The target is V-type proton ATPase subunit F from Schizosaccharomyces pombe.

Target sequence: MSSQSYRERTLVSVIGDDDTVTGMLLAGTGQVNENGDKNFFIITQKTTDEQIAEAFDDYTTKRKDIAIVLINQFAAERIRDRIENHVQAFPAVLEIPSKDDPYDPEKDSILRRVRKIIGE

Starting nanobody (numbered sequentially, not by an antibody scheme): QVQLVETGGGLVQPGGSLRLSCTASGFTSEYDIMNWVRQAPGKGLEWLSSIILIVDKTTYADSVKGRFTISRDNAKNTLYLQMNSLQPDDTAVYFCARESLETPGSAFDYWGQGTQVTVSS

Here is the predicted structure of the unmutated complex.
Amino acid sequence: MSSQSYRERTLVSVIGDDDTVTGMLLAGTGQVNENGDKNFFIITQKTTDEQIAEAFDDYTTKRKDIAIVLINQFAAERIRDRIENHVQAFPAVLEIPSKDDPYDPEKDSILRRVRKIIGE
Amino acid sequence: QVQLVETGGGLVQPGGSLRLSCTASGFTSEYDIMNWVRQAPGKGLEWLSSIILIVDKTTYADSVKGRFTISRDNAKNTLYLQMNSLQPDDTAVYFCARESLETPGSAFDYWGQGTQVTVSS
Repeated sequence: MSSQSYRERTLVSVIGDDDTVTGMLLAGTGQVNENGDKNFFIITQKTTDEQIAEAFDDYTTKRKDIAIVLINQFAAERIRDRIENHVQAFPAVLEIPSKDDPYDPEKDSILRRVRKIIGE
Repeated sequence: QVQLVETGGGLVQPGGSLRLSCTASGFTSEYDIMNWVRQAPGKGLEWLSSIILIVDKTTYADSVKGRFTISRDNAKNTLYLQMNSLQPDDTAVYFCARESLETPGSAFDYWGQGTQVTVSS
């Protein structure tokens, strides 16, 4: 029904730790737009829940060009209320495990989907 | 700590070219975002260009697209800004800056001292 509206959403954003963001950058997701805004956010030991929520709100609500938000499961738990309150079909919010997990077929599937979206 | 040093500024005639350099120390560069920013006399900061170092993916402000090129030398840990077709309104102090990884949106956590570029007859 509303498939036409998401055609303008072309980017994949990432909220996660160093290893997760690095892997997604190598898969081709990273961008800095013409205003200097990045579409990825790296969580460190200093990062607060409010900062994670702000990045999430930016990518889901303020920006209109994000098709998918990838977020580490540990980060999603820190802002679970925001994720549960996101009822819109787009952007899709996909929770992903950390890089230290054993082989995970779901993570490989996510990477294949991401590469198709960015025109690989 | 990260230290950034810009060089290569100077006086150039309209239509001329300059290449600015930014040498970084203390960098881990795998996913850093490096930027060129300028401040013209009496004006605020203007973002010009970014590069995501791990993938060499570049972006430009409309005001400099087609004239300026950001690049880097992996072996020298050096960022460059090639500026062509310079005009008097490009006169400014030019800074390289690293983007903050801990704050959503655009925020720079490390700056150099800047290098003066003057475009004049």

All structures and binding effects here are model predictions, so experiments might show something different.

## Mutant 1: positions 57 and 106

With phenylalanine in place of Lys57 in the binder's CDR2 and proline in place of Ser106 in CDR3, predicted binding is unchanged and remains poor. Neither the starting design nor this mutant has a reliable placement on the target, so there are no contacts to compare. The starting design remains the current lead.

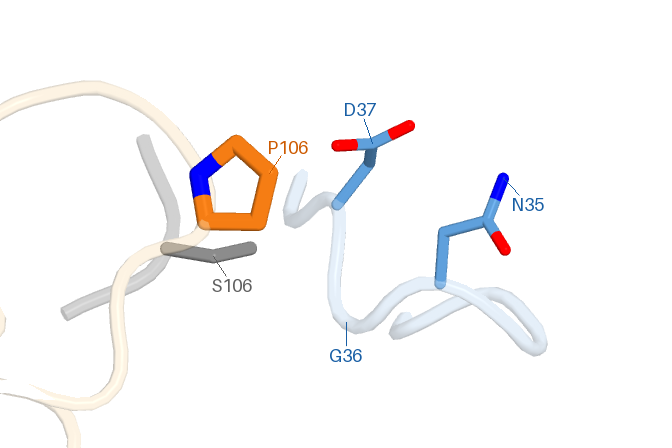
Proline (orange) in place of binder Ser106 (gray), with target Asn35, Gly36 and Asp37 in blue. These views use one predicted model apiece and draw its polar contacts as dashes; the text goes by what most predictions agree on, which may be fewer bonds.

## Mutant 2: positions 33 and 103

Lysine in place of Ile33 in CDR1, together with serine in place of Thr103 in CDR3, leaves predicted binding just as poor. The binder gains a positive charge and loses some hydrophobic surface, but still has no well-defined site. Neither substitution is kept.

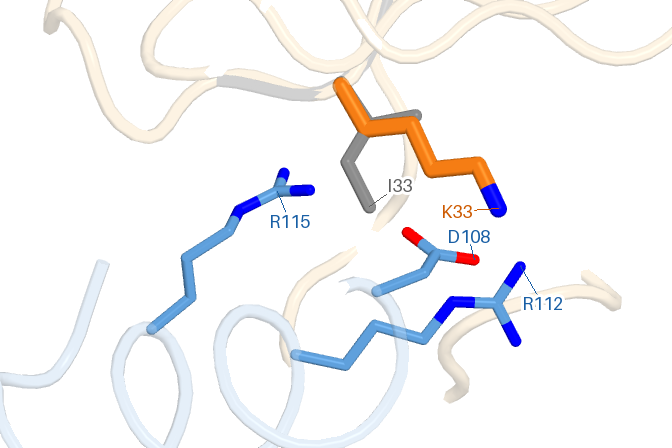
Lysine in place of binder Ile33, with the old binder overlaid on the new pose and target Asp108, Arg112 and Arg115 shown.

## Mutant 3: position 104

Tryptophan in place of Pro104 in CDR3 is expected to neither help nor hurt. A large aromatic ring offers more surface to bury, yet the binder's position stays uncertain. Proline is retained.

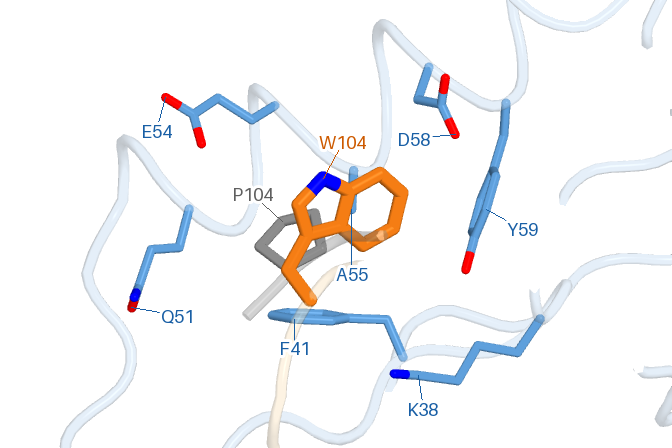
Tryptophan in place of binder Pro104, with target residues including Phe41, Gln51, Glu54 and Ala55.

## Mutant 4: position 105

Aspartate in place of Gly105 in CDR3 makes no difference to the poor predicted binding. It adds a charge and restricts the backbone, but there is no dependable complex in which to judge either effect. The starting design is still the current lead.

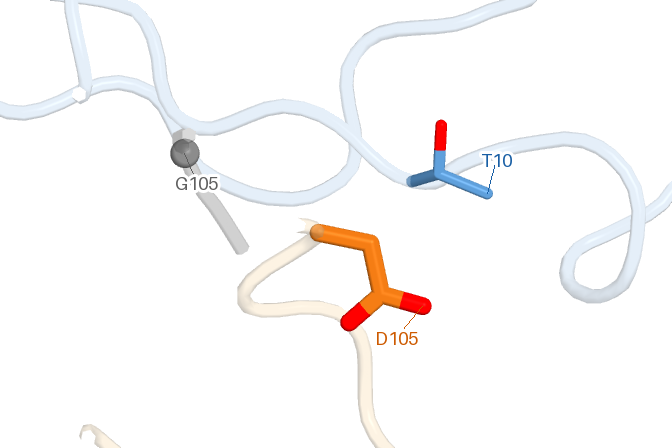
Aspartate in place of binder Gly105, with the old binder overlaid on the new pose and target Thr10 shown.

## Mutant 5: position 54

Leucine in place of Ile54 in CDR2 is predicted to improve binding. The binder now settles into a defined position, with its Leu54 resting against Thr22, Leu25 and Leu26 on a target helix.

The two side chains are equal in size and similarly hydrophobic, but leucine branches one carbon farther from the backbone. That shape may fit this largely nonpolar patch more easily in the present sequence. The mutant becomes the current lead.

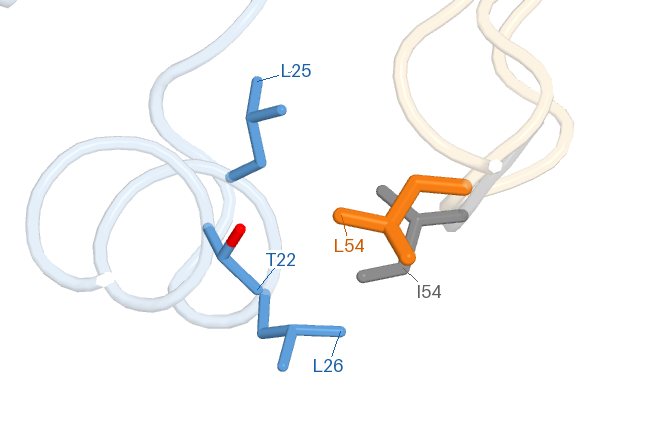
Leucine in place of binder Ile54, with target Thr22, Leu25 and Leu26.

## Mutant 6: position 30

With arginine in place of Glu30 in CDR1, predicted binding is improved. Neither side chain makes a lasting contact with the target, so direct interactions do not explain the gain.

Elsewhere, binder Val55 now meets target Leu25, and binder Glu99 lies against target Lys38. Binder Ser106 moves its hydrogen bond from the backbone of target Gly36 to that of Lys38. The charge reversal may suit a site rich in acidic residues, though this is only an inference. Arg30 joins Leu54 in the current lead.

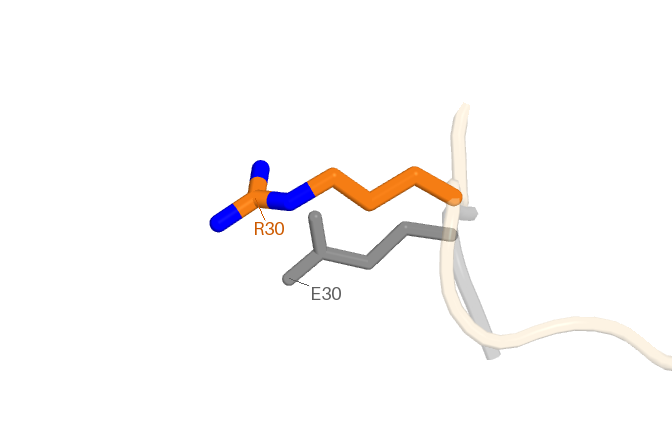
Arginine in place of binder Glu30, with no target residue near enough to be drawn.

## Mutant 7: position 104

Lysine in place of Pro104 in CDR3 is predicted to impair binding severely. In the current lead, the proline ring nestles against target Phe41 and the helix residues Gln51, Glu54 and Ala55. With lysine, the binder can no longer be placed reliably.

Despite the acidic residue nearby, a long, charged chain is probably a poor replacement for a compact ring that also stiffens the loop. Pro104 stays.

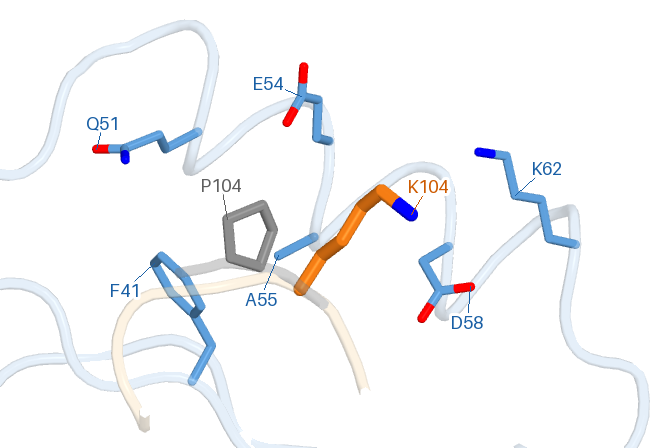
Lysine in place of binder Pro104, with target residues including Phe41, Glu54, Ala55 and Asp58.

## Mutant 8: position 57

Serine in place of Lys57 in CDR2 is expected to hurt binding. Lysine donates a hydrogen bond to the backbone of target Gly30, whereas serine only grazes that residue, presumably because it is too short.

Binder Arg30 and Tyr31 pick up contacts with target Thr22 and Leu25, respectively. However, binder Leu54 leaves target Thr22, and binder Val55 leaves target Leu25 and Leu26. The substitution is dropped.

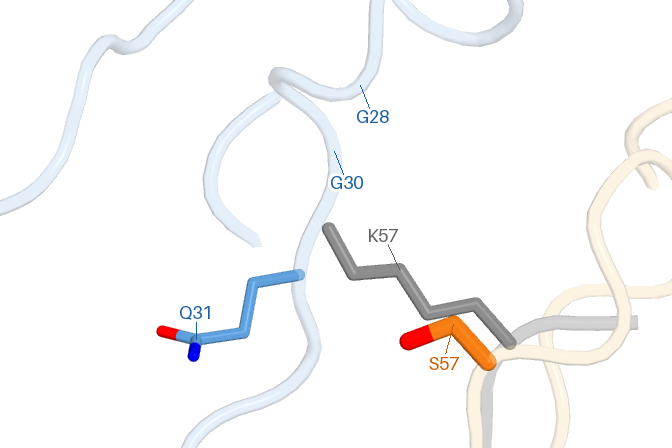
Serine in place of binder Lys57, with target Gly28, Gly30 and Gln31.

## Mutant 9: position 57

With threonine in place of binder Lys57, predicted binding is reduced. Like serine, threonine makes only glancing contact with target Gly30, which supports the idea that reach matters here.

Binder Glu99 gains a salt bridge to target Lys38, but binder Val55 parts from target Leu25, and the backbone hydrogen bond between binder Leu101 and target Ile42 disappears. The current lead keeps its lysine.

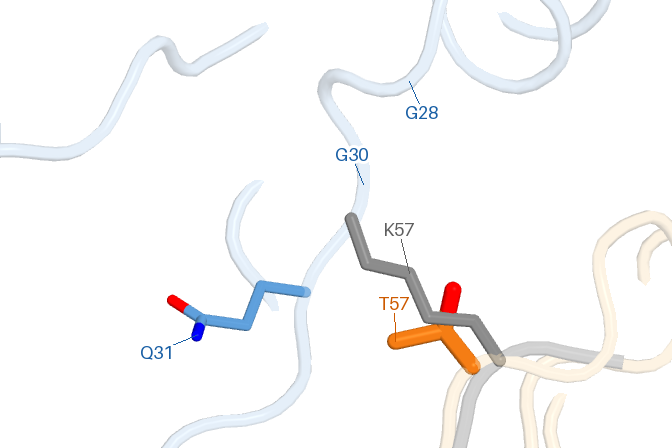
Threonine in place of binder Lys57, with target Gly28, Gly30 and Gln31.

## Mutant 10: position 54

Threonine in place of Leu54 in CDR2 is expected to hurt binding badly. Leucine covers target Thr22, Leu25 and Leu26, while the mutant has no trustworthy bound position. A smaller side chain with a hydroxyl group likely offers too little nonpolar surface to this helix. Threonine is not adopted.

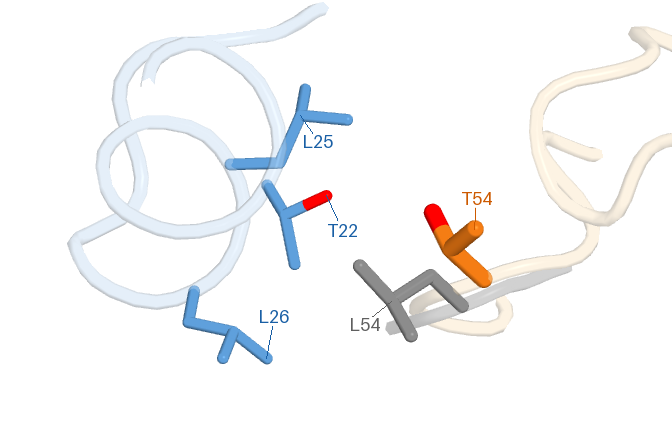
Threonine in place of binder Leu54, with target Thr22, Leu25 and Leu26.

## Mutant 11: position 104

With aspartate in place of binder Pro104, predicted binding is sharply reduced. The ring's fit against target Phe41 and the adjacent helix gives way to an uncertain complex. Repulsion from target Glu54 could contribute, but since lysine also fares badly, loss of proline's shape and rigidity is the simpler explanation. The current lead stands.

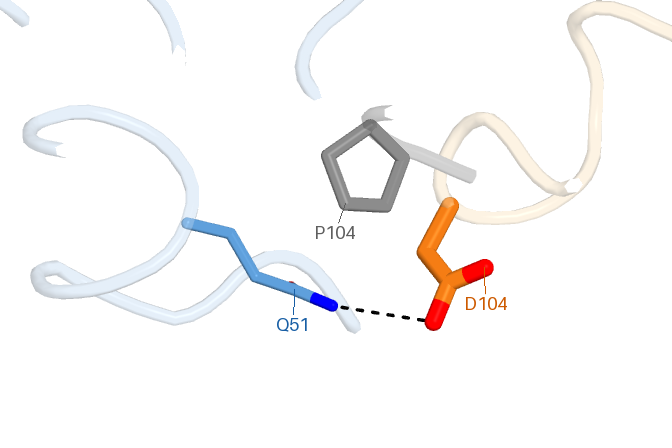
Aspartate in place of binder Pro104, with the old binder overlaid on the new pose and target Gln51 shown.

## Mutant 12: positions 103 and 104

Serine in place of Thr103 and glycine in place of Pro104, both in CDR3, are together predicted to impair binding greatly. In the current lead, the Thr103 backbone hydrogen-bonds to target Lys38, beside the proline's contact patch. The mutant has no clear binding mode.

Glycine removes the ring and loosens the loop, which would fit the other losses at position 104, but the share due to serine cannot be separated. Both are discarded.

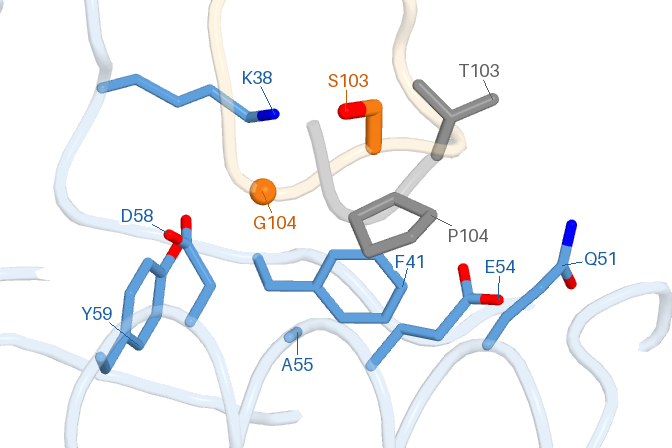
Serine and glycine in place of binder Thr103 and Pro104, with target residues including Lys38, Phe41, Gln51 and Glu54.

## Mutant 13: position 105

Tryptophan in place of Gly105 in CDR3 leaves predicted binding much reduced. The glycine backbone forms a hydrogen bond with target Lys38, whereas tryptophan leans on target Glu54 instead.

New hydrogen bonds appear, including those from binder Tyr31 to target Asp18 and Thr22. Meanwhile, binder Trp47, Val55 and Glu99 lose their packing against target Asn35, Leu25 and Lys38, respectively. The bulky ring seems to shift the whole interface, and glycine is kept.

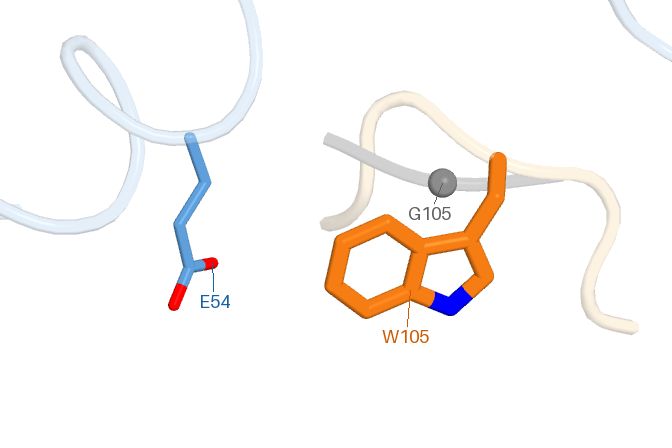
Tryptophan in place of binder Gly105, with target Glu54.

## Mutant 14: position 106

Glycine in place of Ser106 in CDR3 is predicted to impair binding. The serine hydroxyl bonds to the backbone of target Lys38, while glycine merely brushes target Gly36 and Lys38.

Losing this anchor may let the binder slide: its Arg30 gains a salt bridge to target Asp19, but its Leu54 and Val55 give up contacts along the same helix. Ser106 remains.

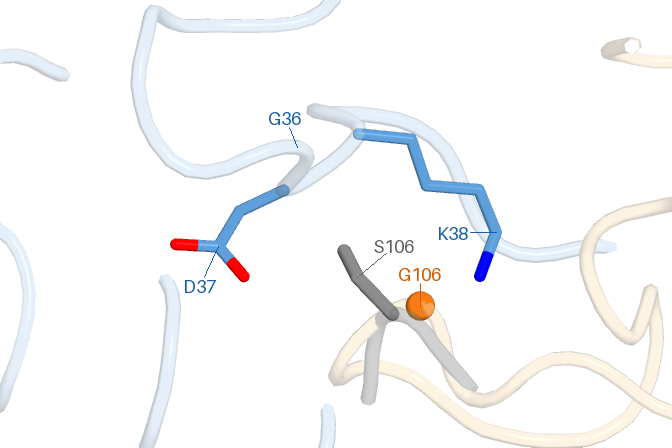
Glycine in place of binder Ser106, with target Gly36, Asp37 and Lys38.

## Mutant 15: positions 99 and 102

With glutamine in place of Glu99 and histidine in place of Glu102 in CDR3, predicted binding is greatly reduced. Position 99 trades packing against target Lys38 for a hydrogen bond to the backbone of target Gly36. Histidine keeps glutamate's contact with target Thr44 and adds Ile42.

Binder Pro104 loses target Ala55, and binder Ser106 switches its hydrogen bond from target Lys38 to Asp37. A poorer seating of CDR3 may be responsible, but neither substitution can be blamed alone. Neither is carried forward.

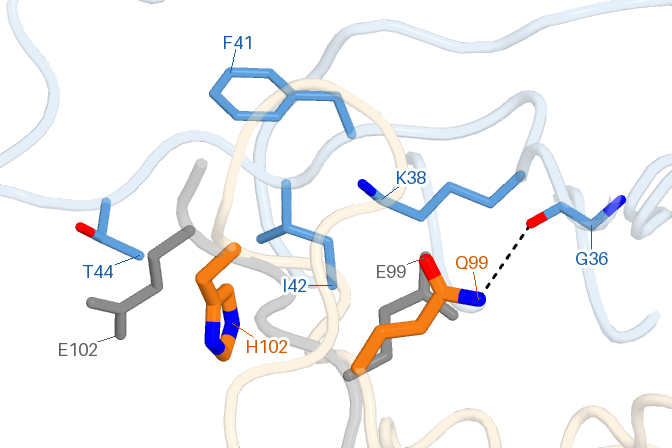
Glutamine and histidine in place of binder Glu99 and Glu102, with target Gly36, Lys38, Phe41, Ile42 and Thr44.

## Mutant 16: positions 57 and 102

Phenylalanine in place of Lys57 in CDR2, combined with tyrosine in place of Glu102 in CDR3, is expected to hurt binding severely. The original residues contact target Gly30 and Thr44, respectively, and the mutant finds no convincing position.

Phenylalanine cannot supply lysine's hydrogen bond, and tyrosine adds bulk, but their separate effects are unknown. The current lead is unchanged.

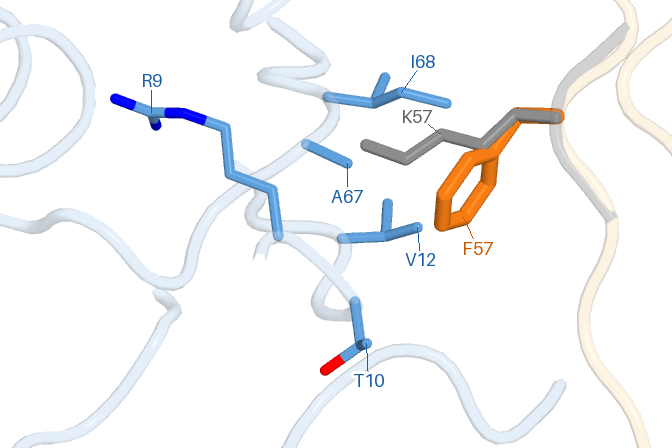
Phenylalanine in place of binder Lys57, with the old binder overlaid on the new pose and target Arg9, Thr10, Val12, Ala67 and Ile68 shown.

## Mutant 17: positions 54 and 99

Isoleucine in place of Leu54 in CDR2 and methionine in place of Glu99 in CDR3 are together predicted to improve binding. Isoleucine, the starting residue, touches target Thr22 but not Leu25 or Leu26. Methionine lies against target Lys38 as glutamate does, and may better suit the hydrocarbon part of that side chain.

Binder Trp47 and Ser106 gain packing against target Val32 and Asp37, respectively, and binder Glu102 gains a hydrogen bond to target Thr44. Binder Ile52 loses target Gln31. Neither substitution is tested alone in this background, so the gain belongs to the pair, and both are kept.

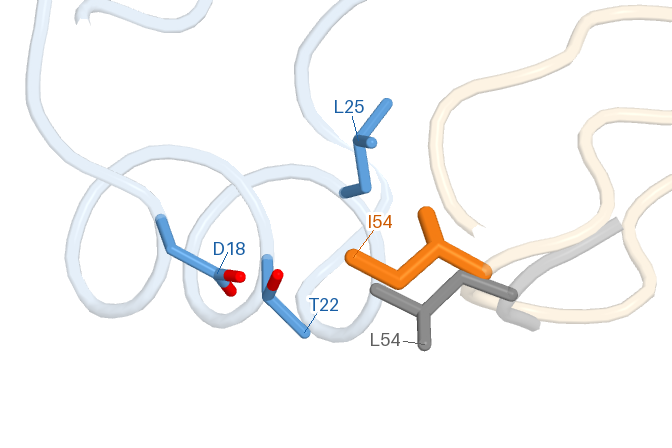
Isoleucine in place of binder Leu54, with the old binder overlaid on the new pose and target Asp18, Thr22 and Leu25 shown.

## What the predictions favor

Mutant 17 is the best design overall, differing from the start only by Arg30 and Met99. Its predicted binding is greatly improved over the start, with moderate confidence in the modelled interface.

Final sequence: QVQLVETGGGLVQPGGSLRLSCTASGFTSRYDIMNWVRQAPGKGLEWLSSIILIVDKTTYADSVKGRFTISRDNAKNTLYLQMNSLQPDDTAVYFCARMSLETPGSAFDYWGQGTQVTVSS

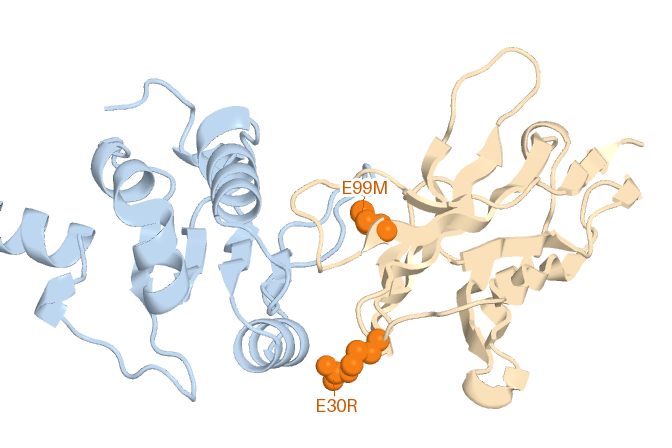
The final complex, with the target pale blue, the binder pale orange and the side chains that differ from the start as orange spheres.

The predictions favor a CDR3 that fits closely around target Lys38. The binder holds this residue through packing from Met99, backbone hydrogen bonds from Thr103 and Gly105, and the hydroxyl of Ser106. Binder Pro104 supplies a compact ring against target Phe41 and the neighboring helix, while binder Leu101 and Glu102 hydrogen-bond to target Ile42 and Thr44.

In CDR2, they favor aliphatic side chains at 52, 54 and 55 against target Thr22, Leu25 and Leu26, with leucine or isoleucine at 54 depending on the surrounding sequence. Framework Trp47 covers the target loop from Val32 to Gly36. In CDR1, arginine is preferred to glutamate at 30 and forms a salt bridge with target Asp18 in the final model, where binder Tyr31 also bonds to that residue. Lysine is preferred at binder position 57, although its bond to target Gly30 is not among the final contacts.

In the binder, the predictions argue against charge at 104, bulk at 105, loss of the hydroxyl at 106, and short polar side chains at 54 or 57.